User: The target is a carrier domain-containing protein from Actinomycetes. What site does this 64-residue minibinder cover?

Target: METPDVRAVVTGITAEVLGVDPAALHSTNALTDLPTFSSFRIVEIVERVEEELDTEVEASELTPDNLSRLDTLTALFERTLRTSGVPG

Starting binder: SPPTLEELKAMVKTDEGAAIALFNVMQRLRRIAAGKESEGERERLAREARELLEVIERYMKAKA

Structure prediction before any mutation:
């Protein structure tokens, strides 16, 4: 598998699940401020990104801070892939 | 032993507790999707997941 563009994957899935233009994600720093945000949708985002990247986020990492912004969510998955030991 | 629903709800007062509760929601949903539980157990898991998500959402919105 080629190296995934984690930011692109996270951005695309987040925009699709929340029903917003990806450009709108850059205009807000907090996903929790978006009118379509819900805890159901954040779970869906995490599950779909995990599936796309073939990884699983550690329970301790599912904090509001890690899940509330596009940049922290991207960083979460970047380090998850680094620690999952995906054979390179 | 696994935490009870009431223990998980009570934990949703800190970011760390919310993370644990959210993980437990995801595990319940995965068990439902796997299709290995009886219908009654799937209904219980779905109800518990919904209750936890409501508590988690209130915490996240209040924190924001």
């Amino acid at each position: 598998m080629e190296t995934p563009d984690v930011r692109a994957v996270v951005t695309g899935i987040t925009a699709e699940v929340l029903g917003v233009d990806p450009a709108a994600l850059h205009s807000t720093n907090a996903l929790t401020d978006l009118p379509t945000f819900s805890s159901f949708r954040i779970v869906e985002i995490v599950e779909r990104v995990e599936e796309e990247l073939d990884t699983e986020v550690e329970a301790s990492e599912l904090t509001p801070d890690n899940l509330s912004r596009l940049d922290t969510l991207t960083a979460l998955f970047e380090r998850t892939l680094r620690t999952s030991g995906v054979p390179g | 032993s696994p935490p009870t629903l009431e223990e998980l709800k009570a934990m949703v007062k800190t970011d760390e507790g919310a993370a644990i509760a959210l993980f437990n929601v995801m595990q319940r949903l995965r068990r439902i999707a796997a299709g290995k539980e009886s219908e009654g157990e799937r209904e219980r898991l779905a109800r518990e997941a919904r209750e936890l998500l409501e508590v988690i959402e209130r915490y996240m919105k209040a924190k924001a």

Model: It covers a mostly helical surface of mixed nonpolar, polar and acidic residues. Binder helix 2 lies against target Val43, Val46, Leu62 and Pro64 and reaches Glu50 and Glu56, while helix 3 meets target Phe37 through Phe40, Pro64 and Asp65. All structures here are modeled, and the binding effects estimated from them have not been tested experimentally. Each variant is compared with the template, the best design so far.

User: What happens with binder Ala18 to Glu, Ala19 to Leu and Met26 to Lys?

Model: Predicted affinity falls sharply. In the template, these helix 2 residues touch target Pro64, Leu62, Thr63 and Val46. Burying new charges there may be costly, but the variant has no reliable pose to confirm that.

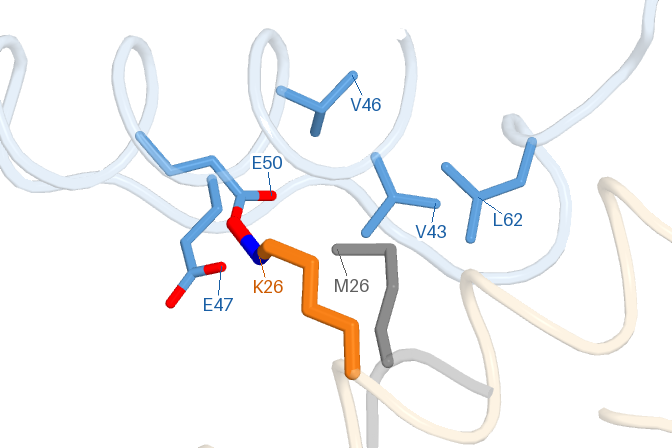
Binder Met26 to Lys, old side chain gray and new orange, with target Val46, Glu47, Glu50 and Leu62 in blue. Throughout, dashed lines are the polar contacts of just the one model drawn; the text follows the consensus of the predictions, so the two can differ.

User: And Leu53 to Phe, Glu57 to Lys and Ala64 to Ile?

Model: The predicted effect is strongly negative. Binder Leu53 rests on target Ser39 and Phe40, and binder Glu57 hydrogen-bonds to that serine, including its backbone. Lysine cannot accept hydrogen bonds, a plausible cost, though the new contacts are uncertain.

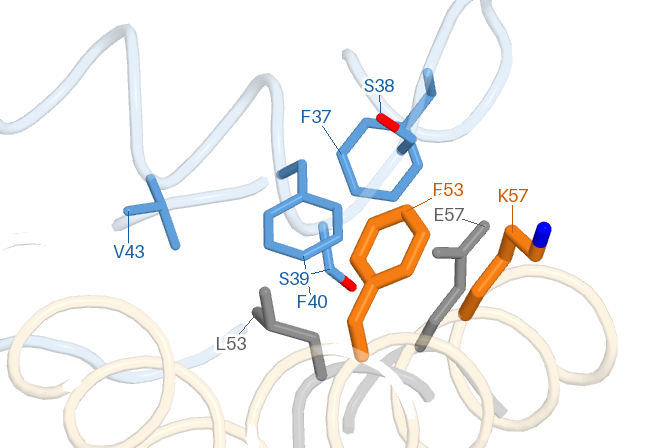
Binder Leu53 to Phe and Glu57 to Lys, with target Ser38, Ser39 and Phe40.

User: What about Met26 to Gln with Arg30 to Glu?

Model: The pair is predicted to destabilize the complex greatly. Binder Arg30 forms salt bridges with target Glu50 and Glu56, which would probably repel a glutamate. Glutamine also puts a polar group where methionine meets target Val46 and Leu62.

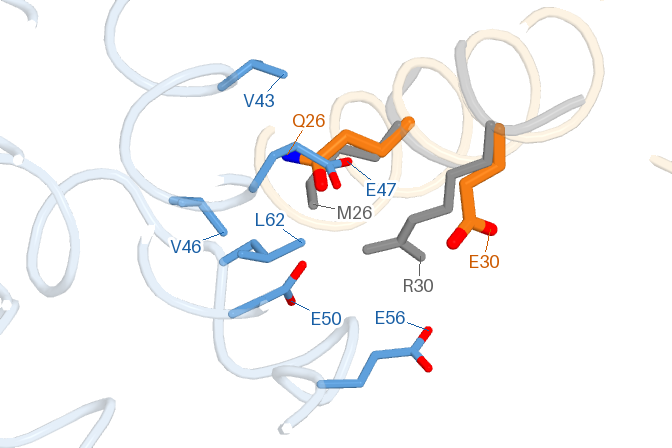
Binder Met26 to Gln and Arg30 to Glu, overlaid on the template pose, with target Val46, Glu50 and Glu56.

User: How do Ala19 to Arg and Leu53 to Glu fare?

Model: Predicted affinity drops steeply. Arginine may crowd target Leu62 and Thr63, where alanine fits, and glutamate seems a poor replacement for leucine against the ring of target Phe40. Neither new side chain can be placed confidently.

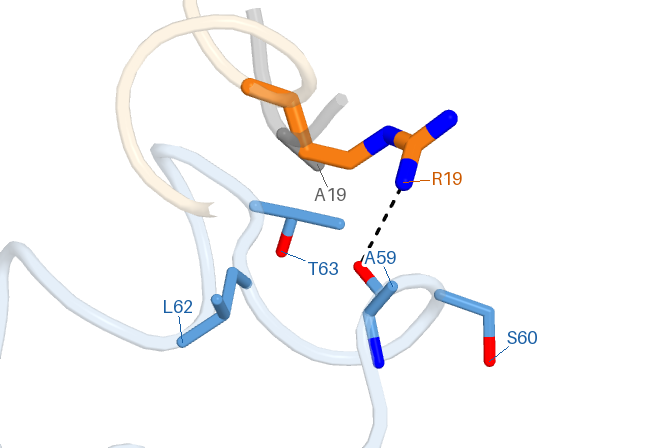
Binder Ala19 to Arg, with target Ser60, Leu62 and Thr63.

User: What about Met26 to Arg, Leu29 to Trp and Glu57 to Tyr?

Model: Predicted affinity falls. Binder Leu29, which only grazes target Val43, becomes much bulkier, position 26 gains a charge, and the carboxylate bonded to target Ser39 disappears. Without a dependable pose, the contacts cannot say which matters.

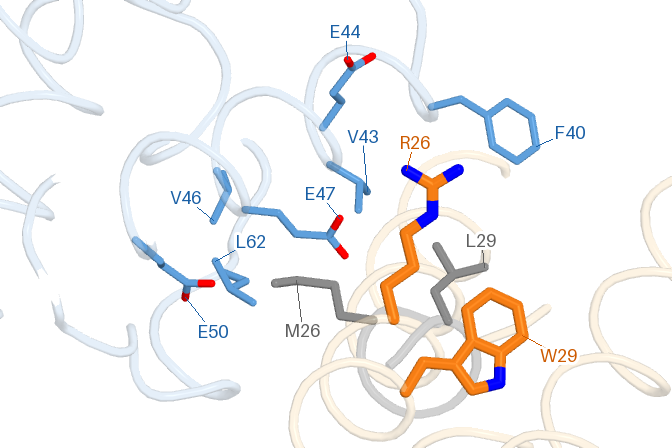
Binder Met26 to Arg and Leu29 to Trp, with target Phe40, Val43, Glu47 and Glu50.

User: And Ala18 to Ile with Lys63 to Phe?

Model: The predicted effect is negative. Both original residues touch target Pro64, and the lysine also pairs with target Asp65. Phenylalanine cannot keep that salt bridge, although its effect is not separated from the isoleucine's.

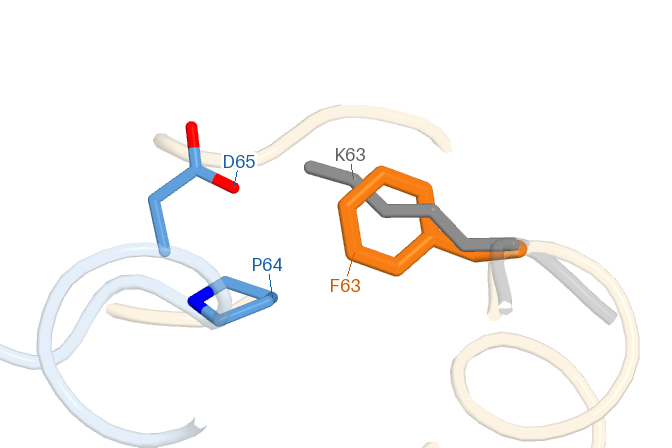
Binder Lys63 to Phe, overlaid on the template pose, with target Pro64 and Asp65.

User: What comes of Ala18 to Trp, Gln27 to Asn and Glu57 to Tyr?

Model: They are predicted to destabilize the complex severely. Binder Gln27 hardly reaches target Glu56, so likelier causes are losing the glutamate's hydrogen bonds to target Ser39 or forcing a very large ring against target Pro64.

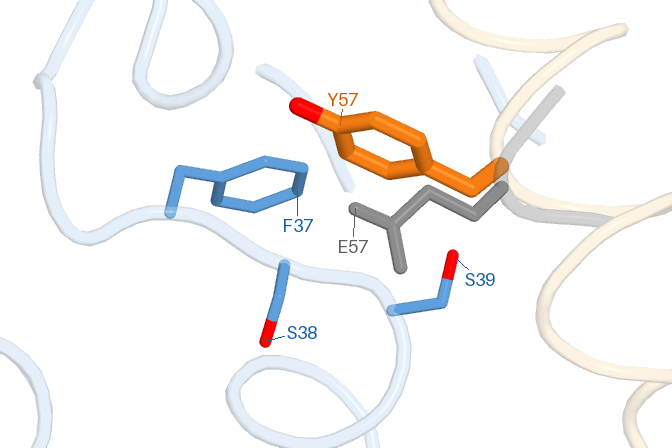
Binder Glu57 to Tyr, with target Phe37, Ser38 and Ser39.

User: How about Phe23 to Tyr, Gln27 to Lys and Met60 to Tyr?

Model: Predicted affinity falls a long way. Binder Phe23 sits against target Ala59 and Leu62, and binder Met60 against target Phe37 and Pro64. Rigid, hydroxyl-bearing tyrosines might fit these nonpolar spots poorly, but their placement is unresolved.

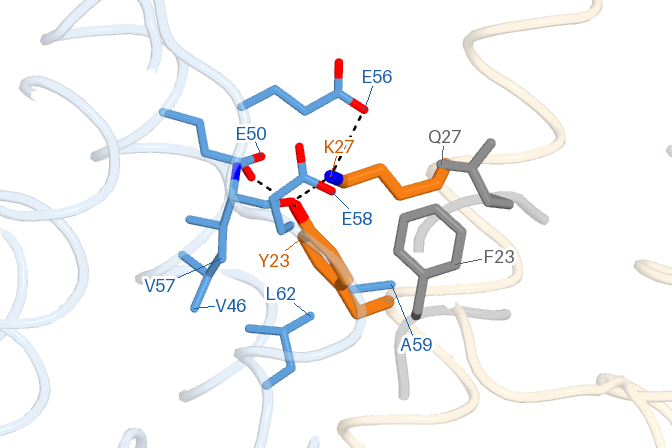
Binder Phe23 to Tyr and Gln27 to Lys, with target Glu56, Ala59 and Leu62.

User: And Leu53 to Ile, Lys63 to Asn and Ala64 to Tyr?

Model: This variant is predicted to destabilize the complex. Isoleucine branches nearer the backbone than leucine, possibly disturbing the fit at target Ser39 and Phe40, and asparagine lacks the charge to pair with target Asp65. The binder's terminal Ala64 only brushes target Thr32.

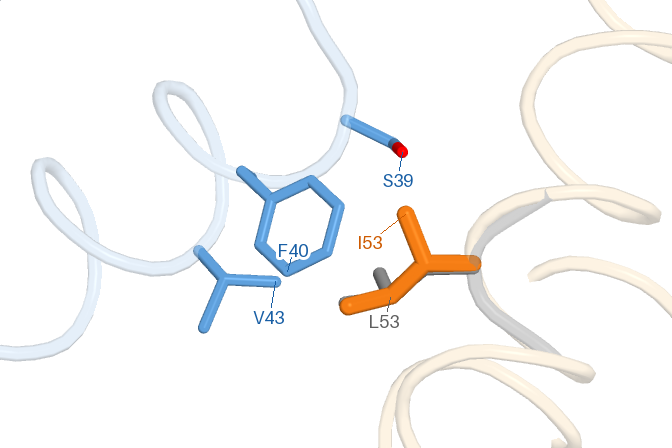
Binder Leu53 to Ile, overlaid on the template pose, with target Ser39, Phe40 and Val43.

User: What about Leu53 to Arg, Tyr59 to Leu and Lys63 to Gly?

Model: The predicted effect is large and negative. A charge replaces the leucine beside target Phe40, and two side chains touching target Pro64 shrink. Glycine may also loosen the end of binder helix 3.

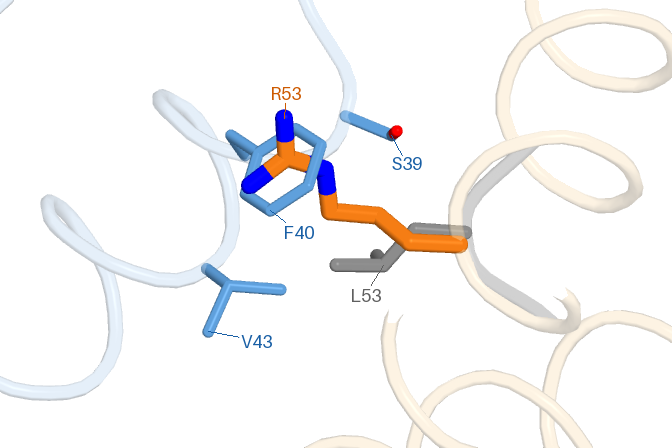
Binder Leu53 to Arg, overlaid on the template pose, with target Ser39 and Phe40.

User: How do Asp15 to Leu, Glu57 to His and Tyr59 to Gln compare?

Model: Predicted affinity falls sharply. Binder Asp15 lies near the like charge of target Asp65, so removing it could ease repulsion. Any such benefit seems outweighed, perhaps by disturbed hydrogen bonding at target Ser39 or packing at target Pro64.

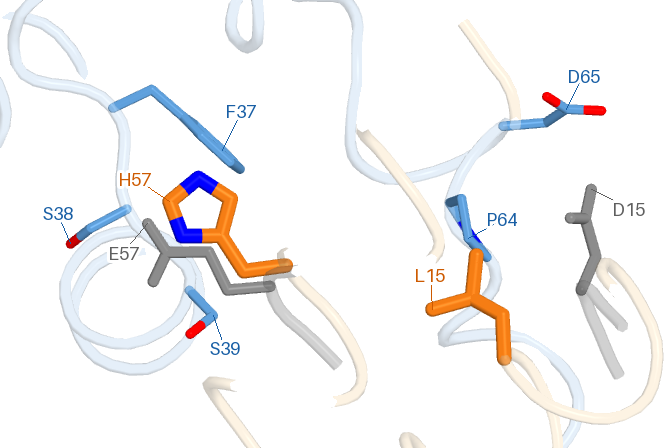
Binder Glu57 to His and Asp15 to Leu, overlaid on the template pose, with target Ser39, Pro64 and Asp65.

User: And Gln27 to Glu, Leu53 to Ile and Glu57 to Trp?

Model: Strong destabilization is predicted. Both binder residues holding target Ser39 change, and a new negative charge appears near target Glu56. Either could hurt, and no trustworthy pose distinguishes them.

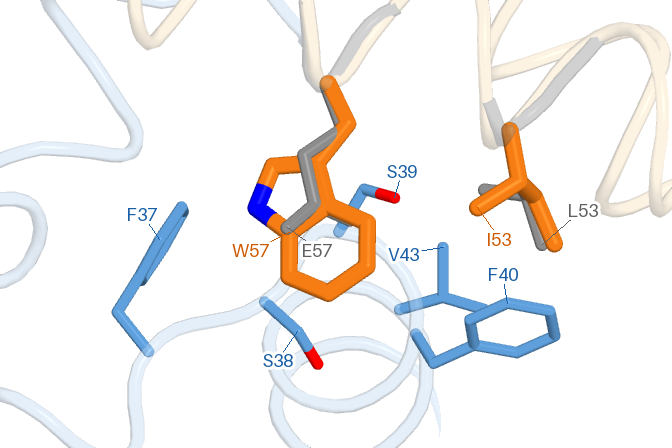
Binder Glu57 to Trp and Leu53 to Ile, overlaid on the template pose, with target Ser38, Ser39 and Phe40.

User: What does Ala18 to Ser with Arg30 to Glu do?

Model: Its predicted effect is strongly negative. Serine adds polarity beside target Pro64, while glutamate replaces the partner of target Glu50 and Glu56. Both variants with this charge reversal fare badly, suggesting repulsion, though neither isolates it.

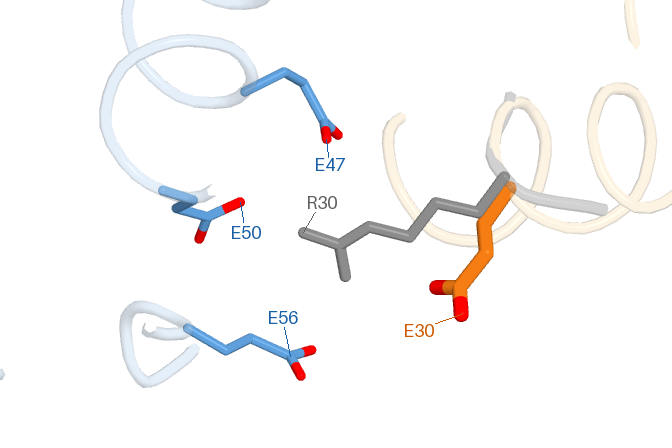
Binder Arg30 to Glu, overlaid on the template pose, with target Glu47, Glu50 and Glu56.

User: What about Ala19 to His, Met26 to Val and Tyr59 to Phe?

Model: Predicted affinity drops greatly, so the starting binder is still the template. Histidine may be too bulky beside target Leu62 and Thr63, and valine too short to span target Val46 and Leu62. Phenylalanine keeps the ring that meets target Pro64, but the new contacts are uncertain.

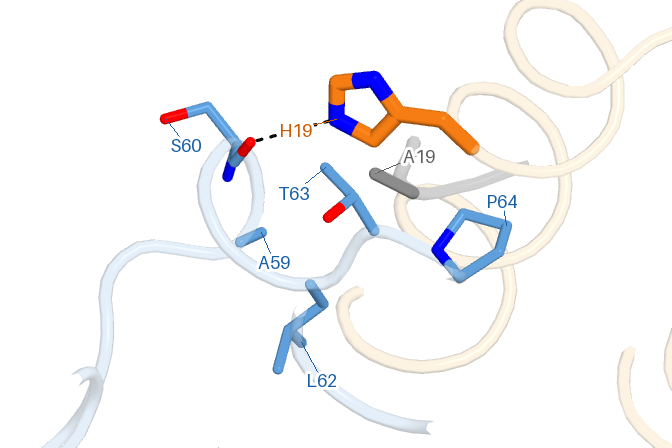
Binder Ala19 to His, with target Ser60, Leu62 and Thr63.

User: And Ala19 to Thr, Leu22 to Phe and Met26 to Arg?

Model: Predicted affinity rises sharply, and this variant becomes the template. Where binder Leu22 touches only target Val43, the broader Phe22 also reaches Ile42, Leu62 and Leu67. Binder Arg26 gives up methionine's contact with target Val46 but keeps Leu62 and forms salt bridges with Glu47 and Glu50. Its long chain and charged tip appear suited to this border between nonpolar and acidic surfaces.

Binder Thr19 adds target Ser60 to alanine's contacts. Elsewhere, binder Met60 gains target Thr32, and binder Phe23 loses target Leu62. No substitution earns the credit alone, and the earlier variant combining Arg26 with Trp29 and Tyr57 shows that the arginine guarantees no gain.

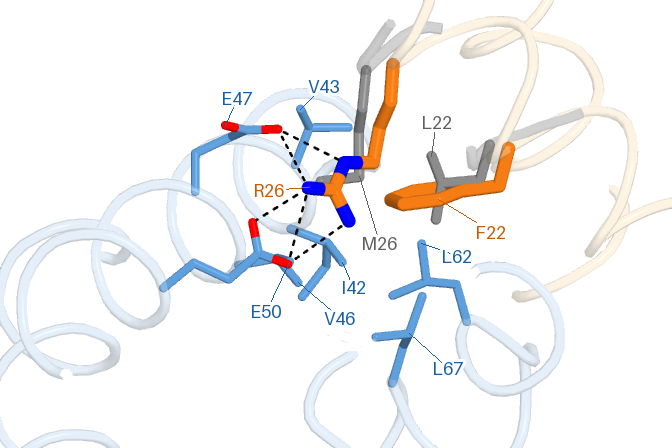
Binder Met26 to Arg and Leu22 to Phe, with target Ile42, Val43, Glu47, Glu50, Leu62 and Leu67.

User: What about Ala18 to Phe with Phe23 to Ser?

Model: The pair is predicted to stabilize the complex greatly, and both substitutions join the template. Binder Phe18 extends alanine's contact with target Pro64 to Thr63 and Leu67, while Ser23 only skims target Ala59, where the old ring rests. Binder Thr19 loses target Leu62, binder Met60 loses target Pro64, and binder Lys63 loses its salt bridge to target Asp65.

The new ring, sharing target Leu67 with binder Phe22, plausibly outweighs those losses by making a continuous nonpolar patch, though the serine may contribute too.

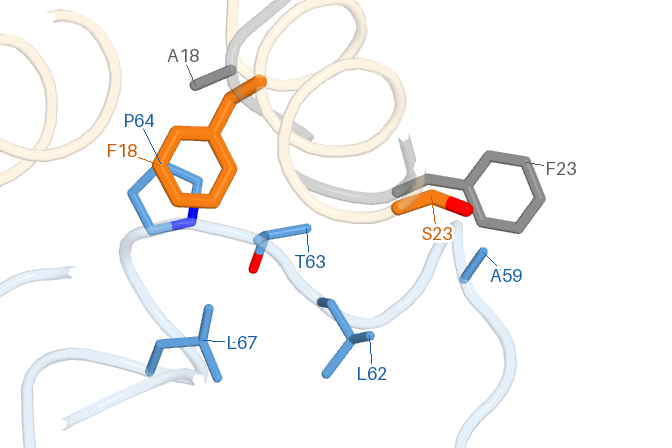
Binder Ala18 to Phe and Phe23 to Ser, with target Ala59, Thr63, Pro64 and Leu67.

User: And Phe18 to Ala, Phe22 to Leu and Arg26 to Met?

Model: Predicted affinity falls steeply, and the template stays. With these starting residues restored, binder Ala18 touches just target Pro64, and binder Leu22 keeps target Leu62 and Leu67 but loses Ile42 and Val43. Binder Met26 contacts target Val43, Val46, Glu47 and Leu62, yet cannot form salt bridges.

Binder Leu29, Arg30 and Tyr59 also lose contacts, and gains at binder Thr19, Ser23 and Val25 evidently do not compensate. This supports the two rings and the arginine as a group.

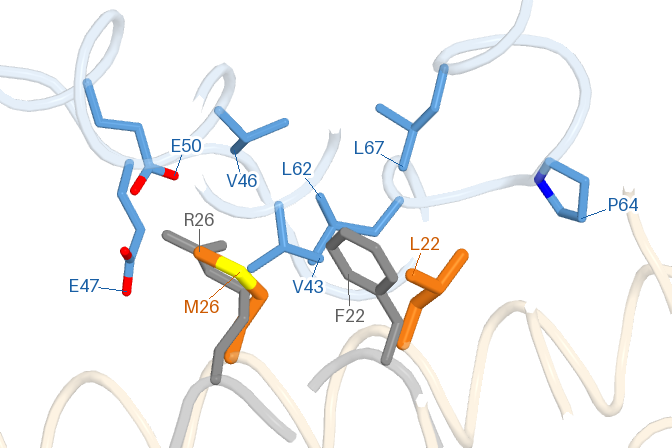
Binder Arg26 to Met and Phe22 to Leu, with target Val43, Glu47, Glu50, Leu62 and Leu67.

User: Which design is best overall?

Model: It combines Ala18 to Phe, Ala19 to Thr, Leu22 to Phe, Phe23 to Ser and Met26 to Arg, all in helix 2. Its predicted affinity is far above the starting binder's, and its interface is modeled confidently.

Final binder: SPPTLEELKAMVKTDEGFTIAFSNVRQRLRRIAAGKESEGERERLAREARELLEVIERYMKAKA

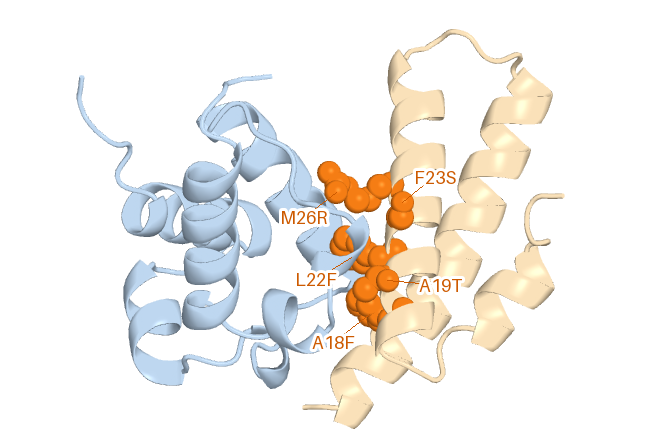
The final complex, target pale blue and binder pale orange, with side chains that differ from the start as orange spheres.

User: What does this target want from a binder?

Model: The predictions favor phenylalanines at binder positions 18 and 22, covering target Ile42, Val43, Leu62, Pro64 and Leu67, and arginines at 26 and 30, facing target Glu47, Glu50 and Glu56. Small side chains at binder positions 19 and 23 accompany them. On helix 3, they favor keeping Leu53 against target Phe40, Glu57 hydrogen-bonded to target Ser39, and Tyr59 and Met60 against target Pro64 and Phe37, respectively.

Because the substitutions come in groups, the cautions are inferences. The predictions argue against a negative charge at binder position 30, bulky residues at 19, and replacing Leu53 or Glu57.